# Nanobody substitutions against a Pseudomonas DUF3077 domain-containing protein

Target, a DUF3077 domain-containing protein from Pseudomonas: MSNQPPKDPNPDNVSIGSATFGEGATGSSTHRLFRVVPGHQYDYLLEQANVLMSCVYKLTREASLEPDDTLIVAAHYLSGMAKALIEDIAMAQMIAPLETQ

Starting nanobody, numbered sequentially rather than by an antibody scheme: QVQLQESGGGLVQAGGSLRLSCAASAANLSLYVMGWYRQAPGKERAAAAAATSSGDTYAADSVKGRFTISRDNAKNTVYLQMNSLKPEDTAVYYCAAILALNIDNEYWGQGTQVTVSS

Modelled complex:
């Protein structure tokens, strides 16, 4: 049973750790502060992305009613996290072998 | 509906370089992970390089350090810079775009031939 070759670099539908967020000192998109940790299930990632975007929704509404730079900064970081989770899933789907269905 | 058109393929000597381009229409590429796949004769199509809209990239081990993917959001275009080309890099190269969470939303170009002569 264990003699089959691996078919898929991501057989468990988990994060692969490719996505980053948090701008670096130069504003470069290629040298960021945070990275998605590999090994988390897609369902959990999607649940967390939904939680993060729910927070962003509340923060941006509050900031539109009473302007507060702190709320905007918080929304930016939280949306960056949510975006990174979604992008890590998309990258994993992109690089998966076609037979992974 | 996303439409992708590759260009820049051709014949090149081993050790040479090529730059492939993939122009998108009818979509904002900033929503997609973009990738370059290649299919050599008799082989399965496989990812060579990919990039998220945030600038994170992947390269297959066989091309790491030689191939660089980049994006130009202003031109809605993705590039593959291929350096130190080898005869083993000979393949049809396809541009692809995928929106996360739904593999049925993969979009593909028609492909461009790259031939590396020894």
């Amino acid at each position: 049973m264990s003699n089959q070759p691996p078919k898929d670099p991501n057989p468990d539908n988990v994060s692969i750790g490719s996505a980053t967020f948090g701008e670096g000192a130069t504003g470069s998109s290629t040298h960021r502060l945070f990275r998605v940790v590999p090994g988390h299930q897609y369902d959990y990632l999607l649940e967390q992305a939904n939680v993060l975007m729910s927070c962003v929704y509340k923060l941006t509404r509050e900031a539109s009613l009473e302007p507060d730079d702190t709320l905007i900064v918080a929304a930016h970081y939280l949306s960056g996290m949510a975006k990174a989770l979604i992008e890590d899933i998309a990258m994993a789907q992109m690089i998966a072998p076609l037979e992974t269905q | 509906q996303v439409q992708l058109q590759e260009s820049g393929g051709g014949l090149v000597q081993a050790g040479g370089s090529l730059r492939l381009s993939c122009a998108a229409s009818a979509a904002n590429l900033s929503l997609y992970v973009m990738g370059w796949y290649r299919q050599a004769p008799g082989k399965e199509r496989a990812a060579a390089a990919a990039a998220t809209s945030s600038g994170d990239t992947y390269a297959a081990d066989s091309v790491k350090g030689r191939f660089t993917i980049s994006r130009d959001n202003a031109k809605n275009t993705v590039y593959l810079q291929m350096n130190s080309l080898k005869p083993e890099d000979t393949a049809v190269y396809y541009c692809a775009a995928i929106l996360a969470l739904n593999i049925d939303n993969e979009y593909w170009g028609q492909g461009t031939q790259v031939t590396v002569s020894s």

All structures and binding outcomes here come from computed predictions, not measurements.

## 1. Position 52

The first substitution is T to K at position 52 in CDR2, where threonine rests against target E87 and M91. The modelled interaction gets weaker, and the starting design remains the baseline. No reliable pose emerges; lysine may be too long for this site.

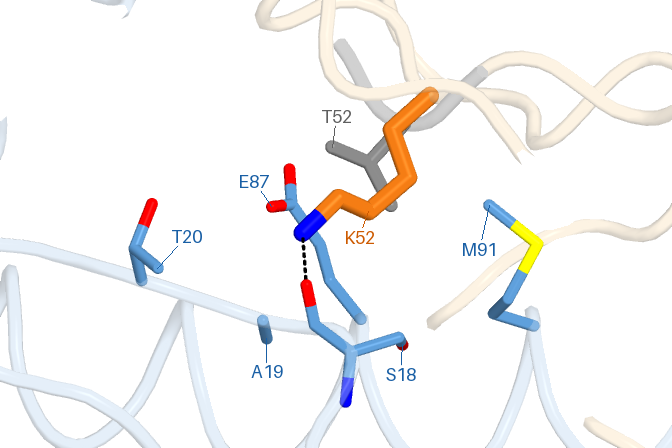
T to K at position 52, with the old side chain gray, the new one orange and target residues, including E87 and M91, blue. In every panel, a dashed line is a polar contact in that particular model; the text goes by what most predictions agree on, which may be fewer bonds.

## 2. Positions 50, 51, 53 and 54

CDR2 takes A to T at position 50, A to P at 51, S to T at 53 and S to R at 54. The alanines lie by target M91; both serines hydrogen-bond to target K83 and E87. The set is expected to hurt binding and is dropped. Its placement is uncertain, and no single substitution can be blamed.

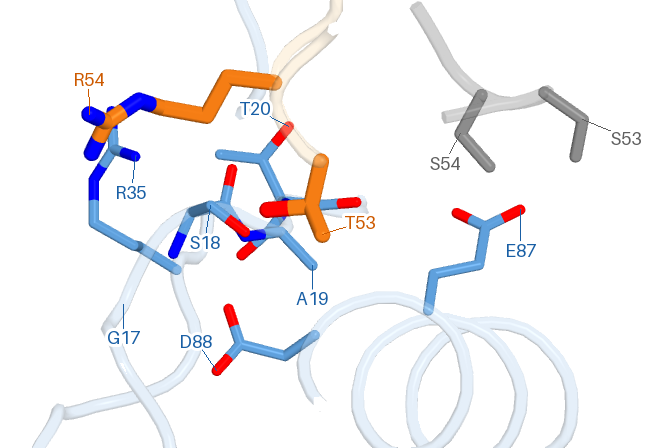
S to R at position 54 and S to T at 53, overlaid on the baseline pose near target T20 and E87.

## 3. Positions 35, 53, 58 and 103

This variant combines G to Y at position 35 (CDR1), S to R at 53 and Y to V at 58 (CDR2), and I to Q at 103 (CDR3). On the target, G35 grazes M94, S53 bonds to K83 and E87, Y58 covers M91 and I95, and I103 meets Q93 and Q101. The modelled interaction weakens, so the baseline stays. Without a dependable pose, lost aromatic packing is only one possible cause.

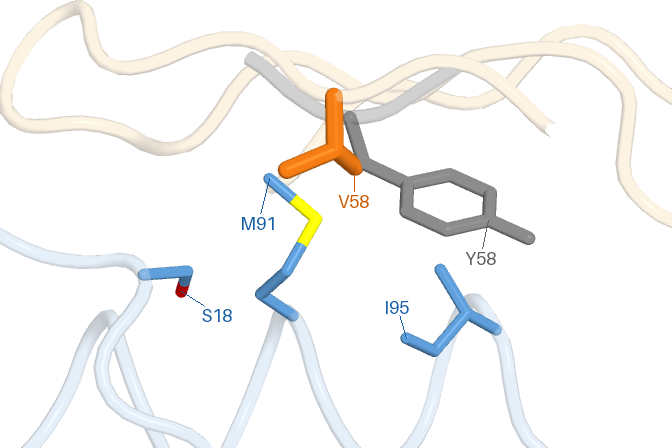
Y to V at position 58, overlaid on the baseline pose near target M91 and I95.

## 4. Position 54

S to R at position 54 now appears alone, replacing a side chain that hydrogen-bonds to target K83 and E87. Predicted binding is about unchanged, and serine is kept. Arginine lies against target F21, R32, K83 and E87 and bonds to the G80 backbone. Repulsion from target R32 and the lost serine bonds may offset these gains.

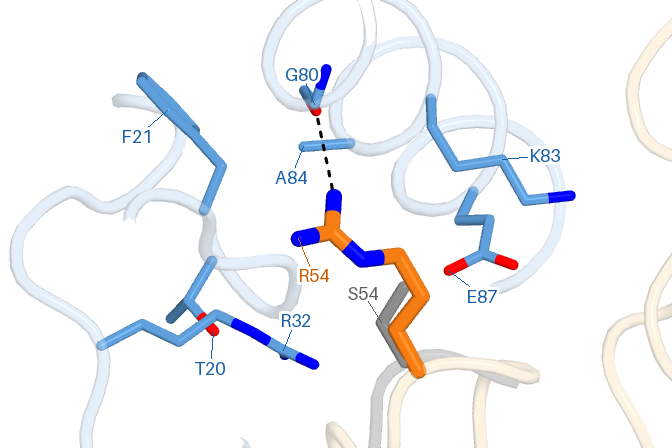
S to R at position 54, with target F21, R32, G80, K83 and E87.

## 5. Position 103

I to M at position 103 alters a CDR3 contact with target Q93 and Q101. The modelled interaction holds roughly steady, leaving the baseline in place. Methionine retains only Q93, suggesting that the Q101 contact matters little.

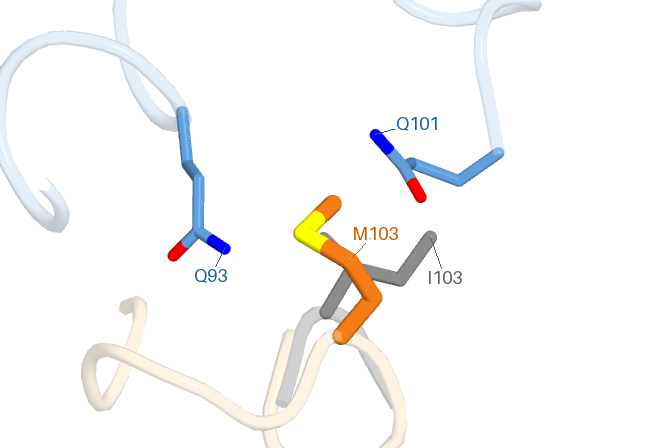
I to M at position 103, with target Q93 and Q101.

## 6. Positions 50, 54 and 56

CDR2 receives A to S at position 50, S to D at 54 and D to E at 56. A50 touches target M91, and S54 bonds to target K83 and E87. D56 sits against target loop residues S18 to T20, hydrogen-bonding to T20 and forming a salt bridge with R32. These substitutions are expected to hurt and are discarded. The pose is unresolved, though added negative charge near target E87 could contribute.

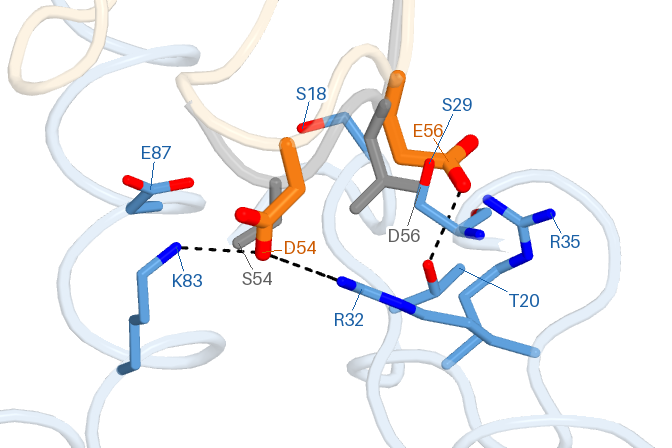
D to E at position 56 and S to D at 54, with target T20, R32, K83 and E87.

## 7. Position 100

A to E at position 100 replaces a CDR3 alanine lying against target I86 and A90. The modelled interaction gets much stronger, and this variant becomes the baseline.

Glutamate keeps the A90 contact but sits near the like-charged target E87, so its own contacts do not explain the gain. Elsewhere, binder I103 picks up target Y42 and I89, binder Y37 bonds to the target A96 backbone, and binder L101 leaves target L46, I89 and Q93. The benefit may come from CDR3 settling differently.

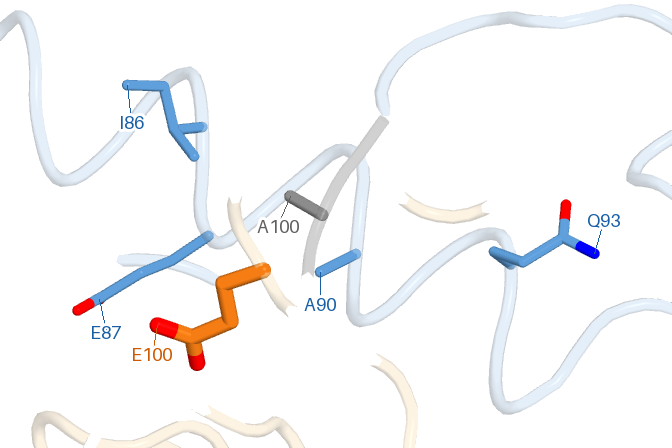
A to E at position 100, with target I86, E87, A90 and Q93.

## 8. Positions 34, 52 and 56

M to F at position 34 (CDR1) joins T to Q at 52 and D to E at 56. M34 skims target M94, T52 contacts target E87 and M91, and D56 holds the target loop and R32. Predicted binding is far weaker, and the baseline stands. Q52 adds contacts with target S18 and A19, but E56 keeps only hydrogen bonding to target T20. Losing the salt bridge and loop packing plausibly contributes.

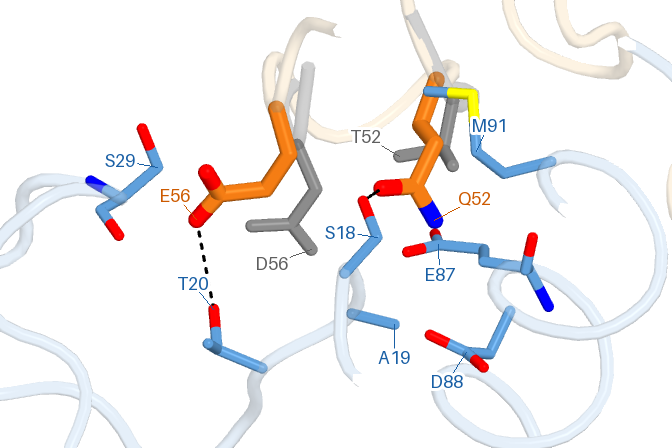
D to E at position 56 and T to Q at 52, with target S18, T20, E87 and M91.

## 9. Position 52

T to R at position 52 again replaces the threonine beside target E87 and M91. This is expected to hurt greatly and is not kept. No trustworthy pose results, but as with lysine, poor fit may outweigh any attraction to E87.

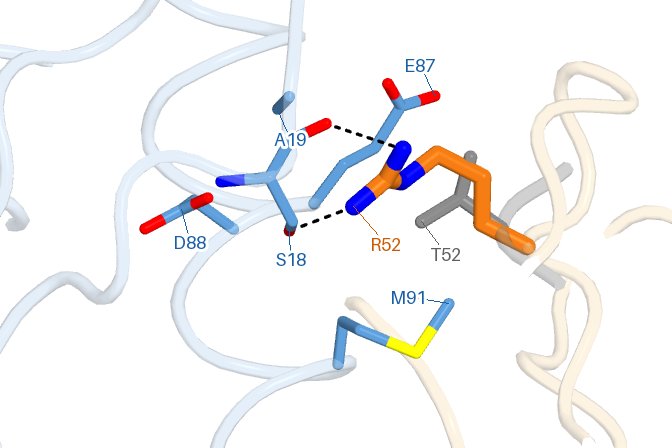
T to R at position 52, with target E87, D88 and M91.

## 10. Positions 51, 54, 58 and 106

The substitutions are A to F at position 51, S to L at 54, Y to P at 58 and, in CDR3, E to T at 106. A51 and E106 only brush target M91 and Q93, respectively; S54 bonds to target K83 and E87, and Y58 covers target M91 and I95. The modelled interaction weakens sharply, and the variant is dropped. Its contacts are uncertain; proline may distort the strand while removing aromatic packing.

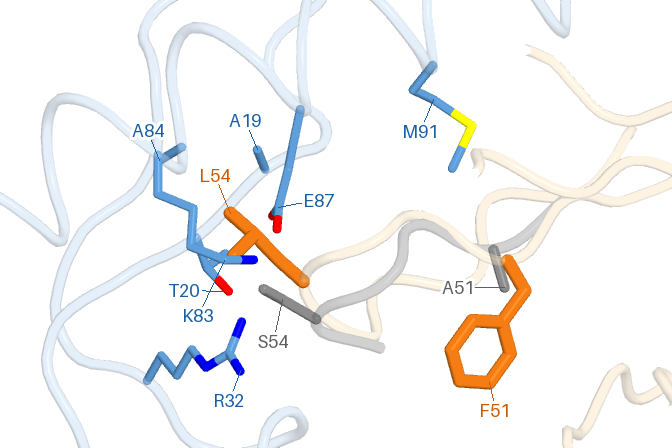
S to L at position 54 and A to F at 51, overlaid on the baseline pose near target K83, E87 and M91.

## 11. Positions 33, 53, 54 and 96

V to I at position 33 (CDR1) accompanies S to P at 53, S to D at 54 and A to P at 96 (CDR3). V33 touches target A90, M91 and M94, A96 also meets M94, and the serines bond to target K83 and E87. A large loss in predicted binding leaves the baseline unchanged. With no settled pose, backbone strain from the prolines remains a conjecture.

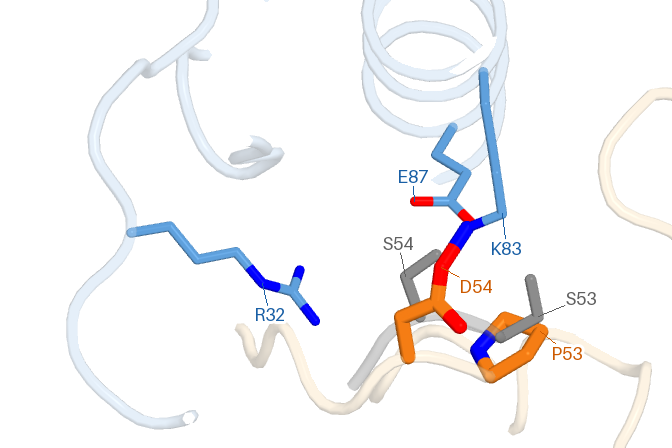
S to D at position 54 and S to P at 53, with target R32, K83 and E87.

## 12. Positions 52, 54, 58 and 96

Next come T to V at position 52, S to D at 54, Y to K at 58 and A to G at 96. The original residues line the target helix at K83, E87, M91, M94 and I95. The combination is expected to hurt severely and is set aside. It cannot be placed reliably. Every variant carrying D54 has fared worse, although none isolates it.

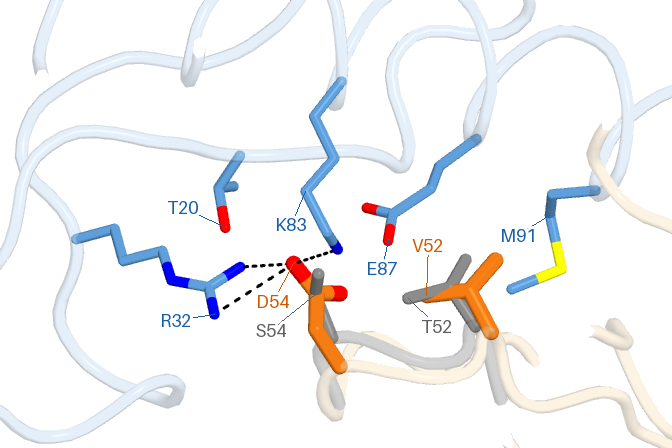
S to D at position 54 and T to V at 52, with target K83, E87 and M91.

## 13. Positions 33, 56 and 96

This variant carries V to D at position 33, D to N at 56 and A to F at 96. V33 and A96 both touch target M94, while D56 pairs with target R32. The modelled interaction gets much weaker, so none is retained. The pose is doubtful; buried charge, crowding or the missing salt bridge could each contribute.

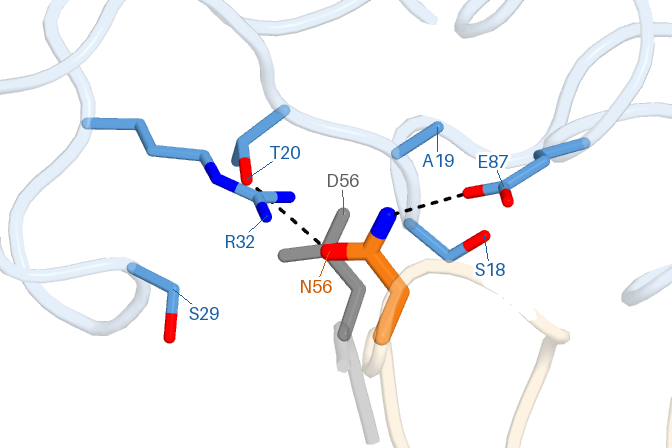
D to N at position 56, with target S18, T20 and R32.

## 14. Positions 33, 54, 56 and 58

V to Y at position 33 comes with S to I at 54, D to W at 56 and Y to N at 58. V33 and Y58 share target M91, while S54 and D56 make polar contacts around target R32. Predicted binding falls steeply, and the baseline holds. No clear pose is found; hydrophobic side chains probably suit that polar patch poorly.

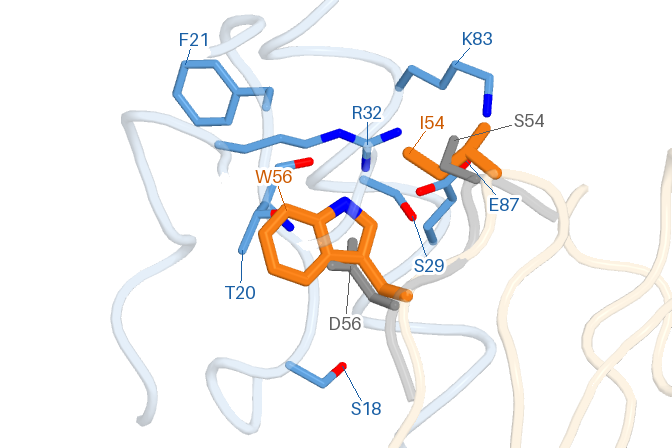
D to W at position 56 and S to I at 54, overlaid on the baseline pose near target T20, R32 and E87.

## 15. Positions 101, 102, 105 and 106

CDR3 takes L to F at position 101, N to D at 102, N to R at 105 and E to R at 106. L101 now touches target I86, E106 grazes target Q93, and neither asparagine makes lasting contact. Together they are expected to help, and all enter the baseline. F101 stays on I86, while R106 bonds to the Q93 backbone and reaches target L98. That reach may explain the gain, though it is not tested alone. Binder Y37 loses its bond to target A96.

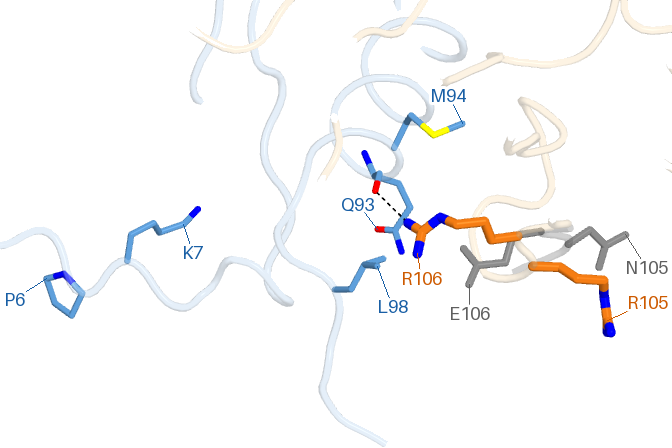
E to R at position 106 and N to R at 105, with target Q93, M94 and L98.

## 16. Positions 29, 30 and 53

L to F at position 29 and S to E at 30 change CDR1 residues without steady target contacts, while S to G at 53 removes a hydroxyl bonded to target K83 and E87. The modelled interaction gets stronger, and the set is kept. F29 and E30 remain unengaged, G53 only skims E87, and binder E100 gains contact with target I86. These contacts leave the improvement largely unexplained.

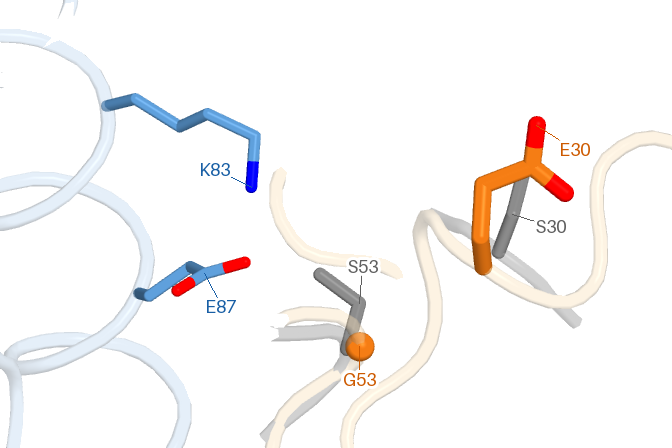
S to G at position 53 and S to E at 30, with target K83 and E87.

## Final design and target preferences

The best design combines variants 7, 15 and 16 and is predicted to bind far more strongly than the start: QVQLQESGGGLVQAGGSLRLSCAASAANFELYVMGWYRQAPGKERAAAAAATGSGDTYAADSVKGRFTISRDNAKNTVYLQMNSLKPEDTAVYYCAAILEFDIDRRYWGQGTQVTVSS

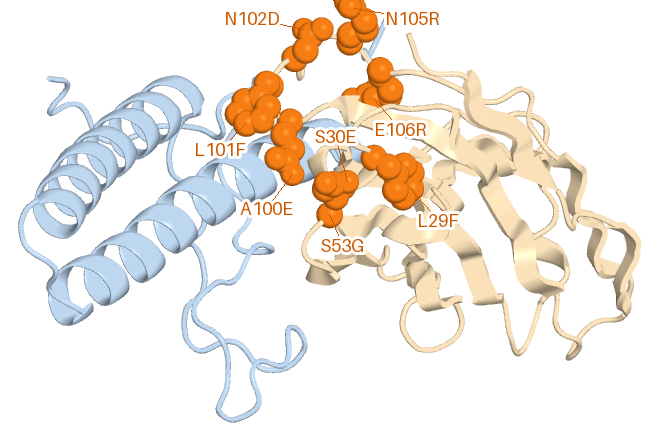
The final complex, with the target pale blue, the binder pale orange and side chains that differ from the start as orange spheres.

The predictions favor nonpolar coverage of target A90, M91, M94 and I95, supplied by binder V33, Y37, A50, Y58, A96 and I98. Beside this patch they favor short polar side chains: T52 against target E87 and M91, S54 bonding to target K83 and E87, and D56 engaging target T20 and R32. Arginine is tolerated at 54, and the S53 hydroxyl appears dispensable.

In CDR3, glutamate at 100 gives the only gain traced to one substitution. F101 and R106 are favored as part of a group, and position 103 accepts isoleucine or methionine in the starting design.

The predictions disfavor long, positive side chains at 52. On the less direct evidence of combined substitutions, they also disfavor aspartate at 54, prolines in CDR2, and replacing binder V33, D56, Y58 or A96.